Designing a minibinder against a YdhG-like domain-containing protein

The target was a YdhG-like domain-containing protein from Pseudomonadota: MSTTQNKTQPTEASVQAHLDVIDDPVRREDCANLVELMREESGCEPVMWSNIIGFGTYHYRYDSGREGDFMRVGFANRKTALTIYIMSGFDAHPNLMNKLGKYKTGKSCLYVKQLEDIDVDVLRRLVRQSLDAMAEKYGPEQGTI

The binder started out as: MSEEERILEELQAVIEEVENLGFEQKILLFAYIENYYDELVELEGDSSNLEVFMEAVKSGDLEKIFKVYEEERRKIYQ

Computed backbone of the complex, before any changes:
């Protein structure tokens, strides 16, 4: 690394362009609903982080001295599933996870085939609680990237 | 070399360095890998071997990913 700042940064690529190429109408509607859910809860407009649609910003610093910015919540449209990023994690919320519906988990993310497989109100609560935890740890949202 | 073989060799190099990546960097790495897999399926069709590998990647379990990589490599180079 030639600098202390990590290479991952938001891009100015159009989020709408990413959404407009979705051919499957169910997936297109699900992505639109996720954008609105995350916009409403975060108070932020979506921004592309590589191929992830992200909302809000926080700053992190590793013990190595490397630092950077990243999204507070977001999702990605994948062929086999929607990937929903819950940056505070969800292990602290077993009651919500038990009520969420049909999903798989990965590192800080949920894999959901379609939103009708889950309870979107429970998802909204997960997103809200994660954003609250992120604000406790990193401070309130400061604005756009 | 087939596209599957090339992907597996590239991922081996990445796997050897992943343990030192930070949390946010790992999320973006796995997002990149998953997006690349989607592009491959569009070009060459779905493959059960790639699906097994991508399930390991989604788990975030580096030992599982390495085991899947070794199994697929062995099949290709028999």
């Amino acid at each position: 690394m030639s600098t202390t700042q990590n290479k991952t940064q938001p891009t100015e690529a159009s989020v709408q362009a990413h959404l407009d190429v979705i051919d499957d109408p169910v997936r297109r509607e699900d992505c639109a609903n996720l954008v609105e859910l995350m916009r409403e809860e975060s108070g932020c407009e979506p921004v592309m982080w590589s191929n992830i649609i992200g909302f809000g910003t926080y700053h992190y610093r590793y013990d190595s001295g490397r630092e950077g910015d990243f999204m507070r919540v977001g999702f990605a449209n994948r062929k086999t599933a929607l990937t929903i990023y819950i940056m505070s994690g969800f292990d602290a919320h077993p009651n919500l996870m038990n009520k969420l519906g049909k999903y798989k988990t990965g590192k800080s993310c949920l894999y959901v085939k379609q939103l009708e497989d889950i309870d979107v109100d429970v998802l909204r609560r997960l997103v809200r609680q994660s954003l609250d935890a992120m604000a406790e740890k990193y401070g309130p949202e400061q604005g756009t990237i | 070399m087939s596209e599957e073989e090339r992907i597996l060799e590239e991922l081996q190099a990445v796997i050897e360095e992943v343990e030192n990546l930070g949390f946010e960097q790992k999320i973006l790495l796995f997002a990149y890998i998953e997006n690349y897999y989607d592009e491959l399926v569009e070009l060459e069709g779905d493959s059960s071997n790639l699906e097994v590998f991508m399930e390991a990647v989604k788990s975030g379990d580096l030992e599982k990913i390495f085991k899947v990589y070794e199994e697929e490599r062995r099949k290709i180079y028999q």

Every structure and every effect on binding here is a model's educated guess, and none was measured.

We begin with K58Y, in the binder's third helix, which had no predicted effect on binding. The lysine had rested against the target's Y111, while the tyrosine only grazed the target's K7-distant loop residue K107. Neither contact seemed to matter much, and the starting design remained the parent.

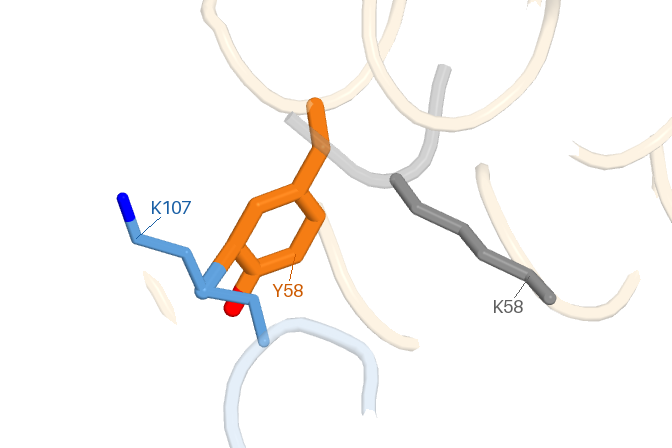
K58Y near the target's K107, with the old binder laid onto the new pose, the old side chain gray, the new one orange and target residues blue. The close-ups each come from a single predicted structure, whose polar contacts are dashed; the text counts only contacts that most of the models share.

From what the model said, L28A likely diminished binding. This leucine in the second helix had leaned on the target's T8 and F70, and alanine was probably too short to fill that space. The mutant could not be placed reliably, and the leucine stayed.

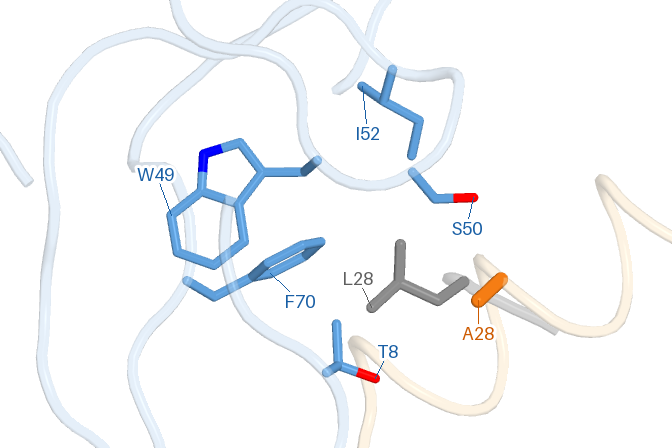
L28A laid onto the parent's pose, near the target's T8, W49 and F70.

It seemed that Q25S/L28F/E34T left predicted affinity lower. These second-helix swaps replaced a glutamine hydrogen-bonded to the target's N6, that same leucine, and a glutamate paired with the target's R78. With no trustworthy pose, we could not divide the blame, and the parent stood.

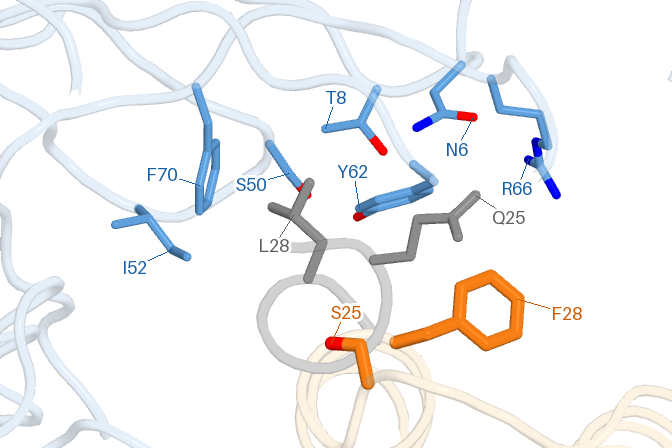
L28F and Q25S laid onto the parent's pose, near the target's N6, T8, Y62 and F70.

Following F23E, the binder was expected to bind more tightly. Early in the second helix, the phenylalanine had lain against the target's M87 and S108. The glutamate instead met the target's K107 and S108 and hydrogen-bonded to the S108 backbone, so a polar side chain may have suited this loop better. The whole pose also shifted, which may have contributed. This mutant became the parent.

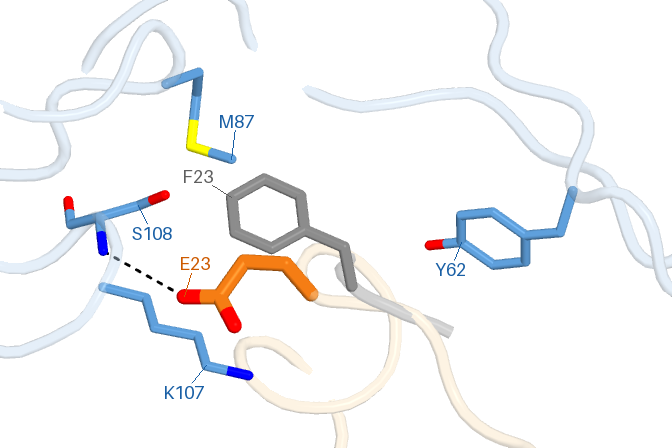
F23E with the target's Y62, M87, K107 and S108.

E63N, in the fourth helix, had no predicted effect on binding. The glutamate had only brushed the target's M1, and the asparagine found no lasting partner, so little was at stake in this pose. The glutamate stayed.

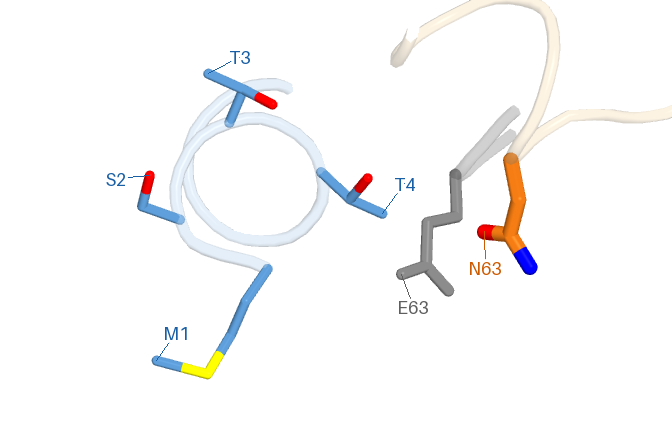
E63N beside the target's M1, S2, T3 and T4.

By the model's account, E10R/Q25E/F30K likely enhanced binding. Position 10, in the first helix, had no steady contact before or after, and K30 gave up the phenylalanine's contact with the target's R78. E25 stayed against the target's Y62, bonded to it through its own backbone, and formed a salt bridge with the target's R66. Meanwhile the binder's Y32 lost its hydrogen bond to the target's K7 backbone. No single swap could claim the gain, and all three entered the parent.

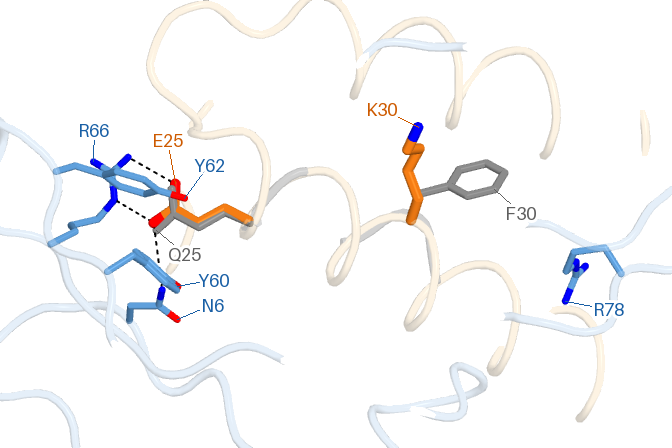
Q25E and F30K with the target's Y60, Y62, R66 and R78.

I27R/E34N appeared to leave predicted affinity far lower. In the middle of the second helix, I27 had nestled among the target's F70, Y85 and M87, while E34 had engaged the target's N51 and R78. Burying a charge and removing a salt bridge could each have been costly, but the model offered no dependable pose. Both swaps were dropped.

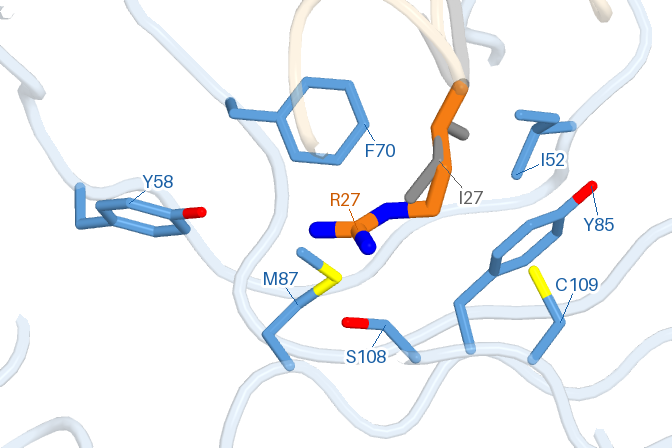
I27R laid onto the parent's pose, near the target's F70, Y85 and M87.

After E25Q, which restored the original glutamine, the binder was expected to hold the target more tightly. It lost the salt bridge to the target's R66, but the neutral amide lay against the target's Y60 and Y62, and the binder's Y32 regained its bond to the target's K7 backbone. Those contacts apparently outweighed the charge pair. This became the parent, still carrying R10 and K30.

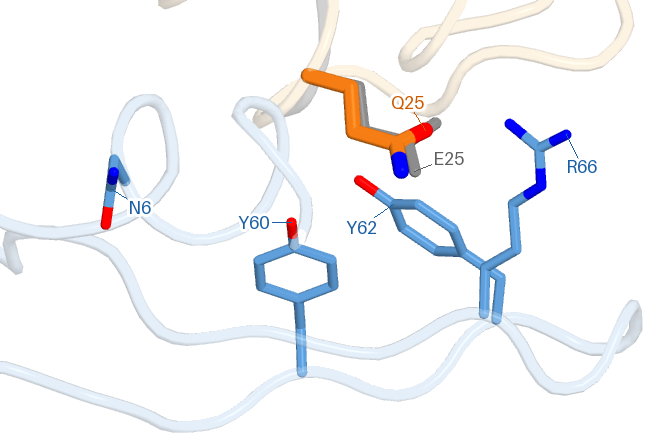
E25Q with the target's N6, Y60, Y62 and R66.

Q25E/L50F greatly weakened predicted binding. The salt bridge to the target's R66 returned, but position 25 left the target's Y60, and the binder's Y32 again let go of the target's K7. Position 50, in the third helix, made no steady contact either way, so the contacts did not reveal its share of the loss. The parent was kept.

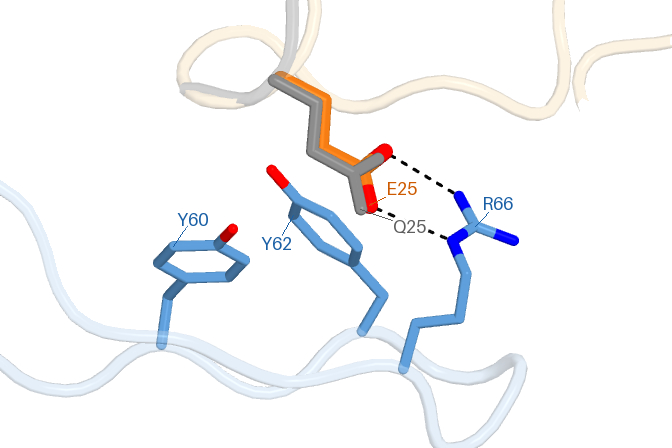
Q25E with the target's Y60, Y62 and R66.

From what the model said, Y32F likely diminished binding a great deal. This second-helix tyrosine had rested on the target's K7 and S50 and hydrogen-bonded to the K7 backbone. Phenylalanine, lacking only the hydroxyl, merely grazed S50, and the binder's F66 and Y69 lost contacts with the target's T4 and K7. The hydroxyl seemed to help secure the target's N-terminal stretch, and the tyrosine stayed.

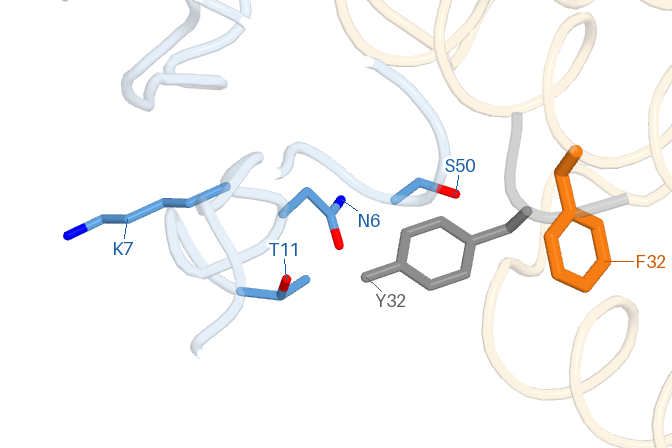
Y32F with the target's N6, K7, T11 and S50.

It seemed that E63H left predicted affinity lower. By now the glutamate was hydrogen-bonding to the target's T4 through both its side chain and its backbone. Histidine kept only the side-chain link, and the binder's E70 lost contact with the target's K7. The ring probably fitted less well here, and the parent stood.

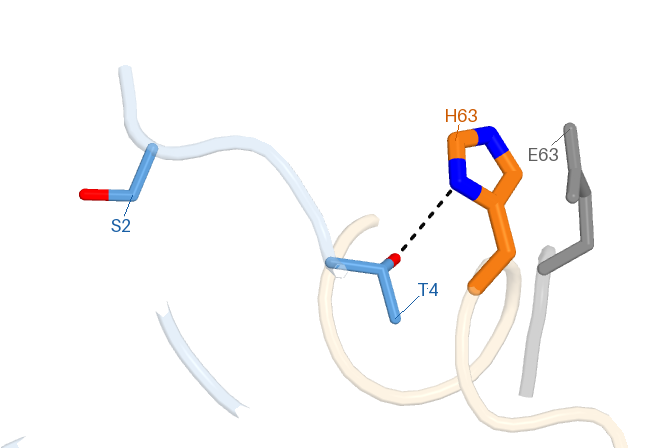
E63H with the target's S2 and T4.

Following V14M/Q25E/G45A, the binder was expected to bind less tightly. Neither position 14, in the first helix, nor position 45, in a loop, had a steady contact before or after. E25 once more paired with the target's R66 as the binder's Y32 lost the target's K7. That familiar trade made the glutamate a likely culprit, though the other swaps may have contributed. None was kept.

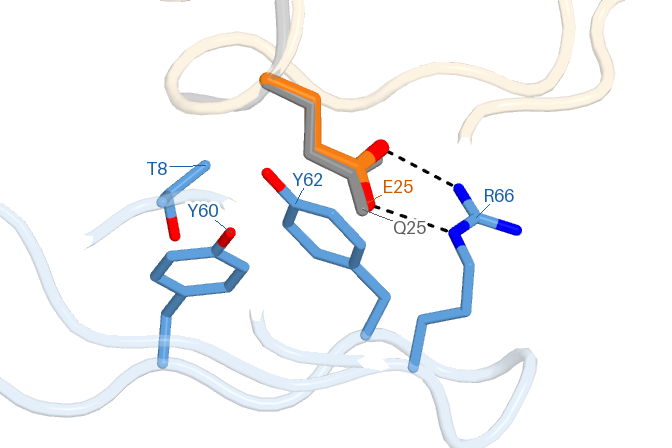
Q25E with the target's T8, Y60, Y62 and R66.

E63Y sharply weakened predicted binding. The tyrosine lost the glutamate's bonds to the target's T4 and found no replacement, and the binder's Y32 came away from the target's K7. Taken with histidine, this suggested that rings suited the spot poorly once T4 was engaged. The glutamate stayed.

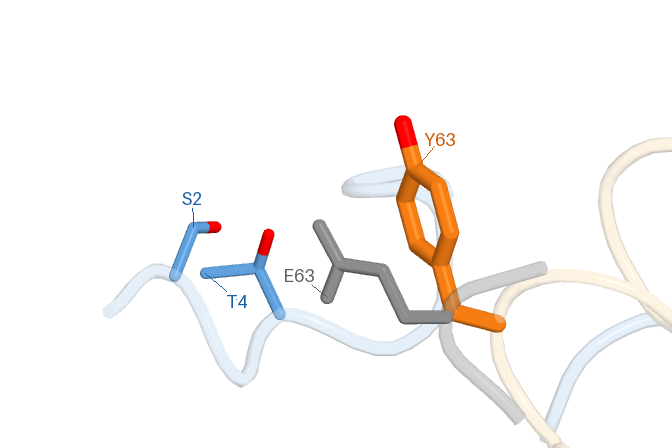
E63Y with the target's S2 and T4.

According to the model, E24L/L62A likely diminished binding severely. E24, in the second helix, had sat among the target's Y58, Y60, Y62 and F70, hydrogen-bonding to Y58 and Y62, which a leucine side chain could not do. Shortening the binder's L62, in the fourth helix, also trimmed a side chain that had touched the target's T4. No reliable pose emerged, the effects could not be separated, and both swaps were discarded.

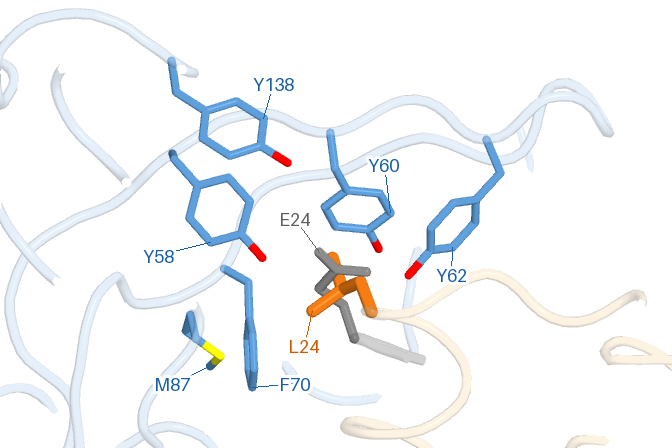
E24L with the target's Y58, Y60, Y62 and F70.

Y32N appeared to leave predicted affinity far lower. Asparagine hydrogen-bonded to the target's S50 but no longer reached the target's K7, which also lost contact with the binder's F66 and Y69. Since phenylalanine had fared badly too, the position apparently needed both the ring's reach and the hydroxyl at its tip. The parent was unchanged.

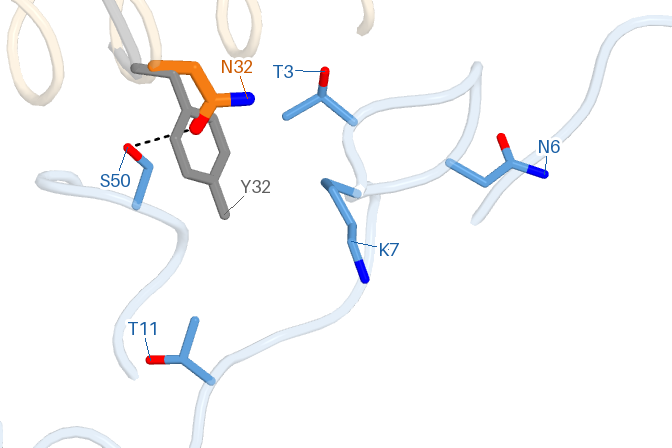
Y32N with the target's N6, K7 and S50.

With E24R/Y37K/E70R, the binder was expected to bind far less tightly. Arginine put a long, positive side chain where E24 had bonded to the target's tyrosines. At position 70, in the fourth helix, it reversed the charge that had paired with the target's K7. The binder's Y37, in the second helix, had only skimmed the target's R78. Either charge reversal was a plausible cause, but the pose was too uncertain to tell, and the parent stood.

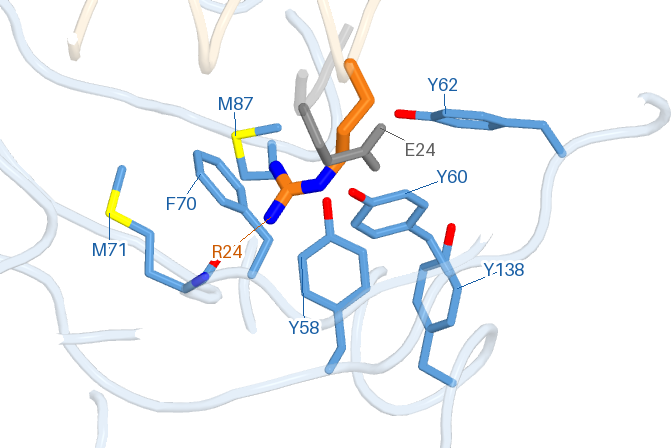
E24R laid onto the parent's pose, near the target's Y58, Y60, Y62 and F70.

E4L/A31S improved predicted binding. Position 4, in the first helix, had no steady contact before or after. In the second helix, A31 had touched the target's I52 and bonded to the target's S50 through its backbone. Serine kept the I52 contact and hydrogen-bonded to the target's S50 and N51, including the N51 backbone, while the binder's N35 also engaged that loop. A small hydroxyl plausibly suited this polar spot, although serine was never tested alone. Both swaps were kept.

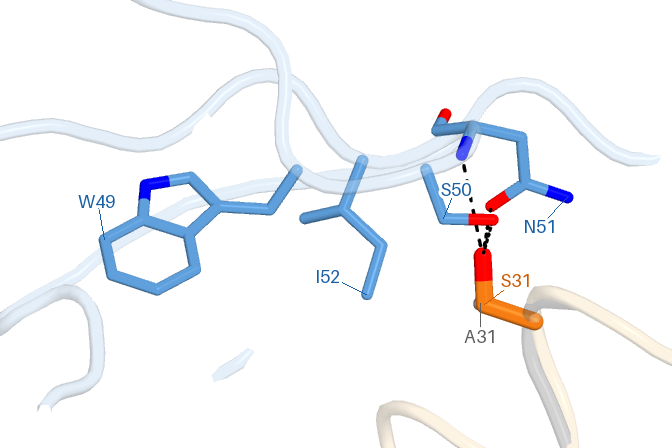
A31S with the target's W49, S50, N51 and I52.

That mutant was the best overall. It differed from the start by E4L/E10R/F23E/F30K/A31S, and was predicted to bind far better, with a confidently modelled interface.

Its sequence was: MSELERILERLQAVIEEVENLGEEQKILLKSYIENYYDELVELEGDSSNLEVFMEAVKSGDLEKIFKVYEEERRKIYQ

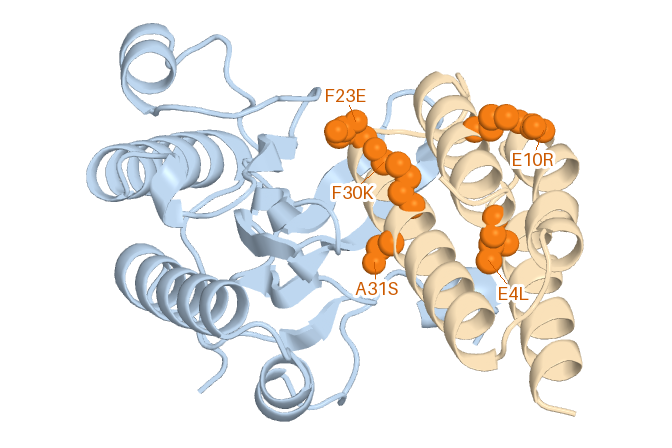
The final complex, with the target pale blue, the binder pale orange and the side chains that differ from the start as orange spheres.

So what did this target want? The predictions favored a second helix with hydrophobic I27 and L28 against the patch around the target's F70, and E24 bonding to the target's Y58 and Y62. Along that helix they favored glutamate at 23 for the target's K107–S108 loop, neutral glutamine at 25, a small polar residue at 31 for the target's S50 and N51, and acidic E34 and D38 facing the target's R78. They also favored holding the target's N-terminal stretch, with the binder's Y32 and E70 on K7 and its E63 on T4. The support for I27, E24, S31, E34 and E70 came from contacts and combined swaps, and for D38 from contacts alone.

The clearest things to avoid were shrinking L28, taking the hydroxyl or ring from Y32, placing a ring at 63, and choosing glutamate at 25 for the sake of its salt bridge. More tentatively, the predictions also argued against positive charge at 24, 27 or 70.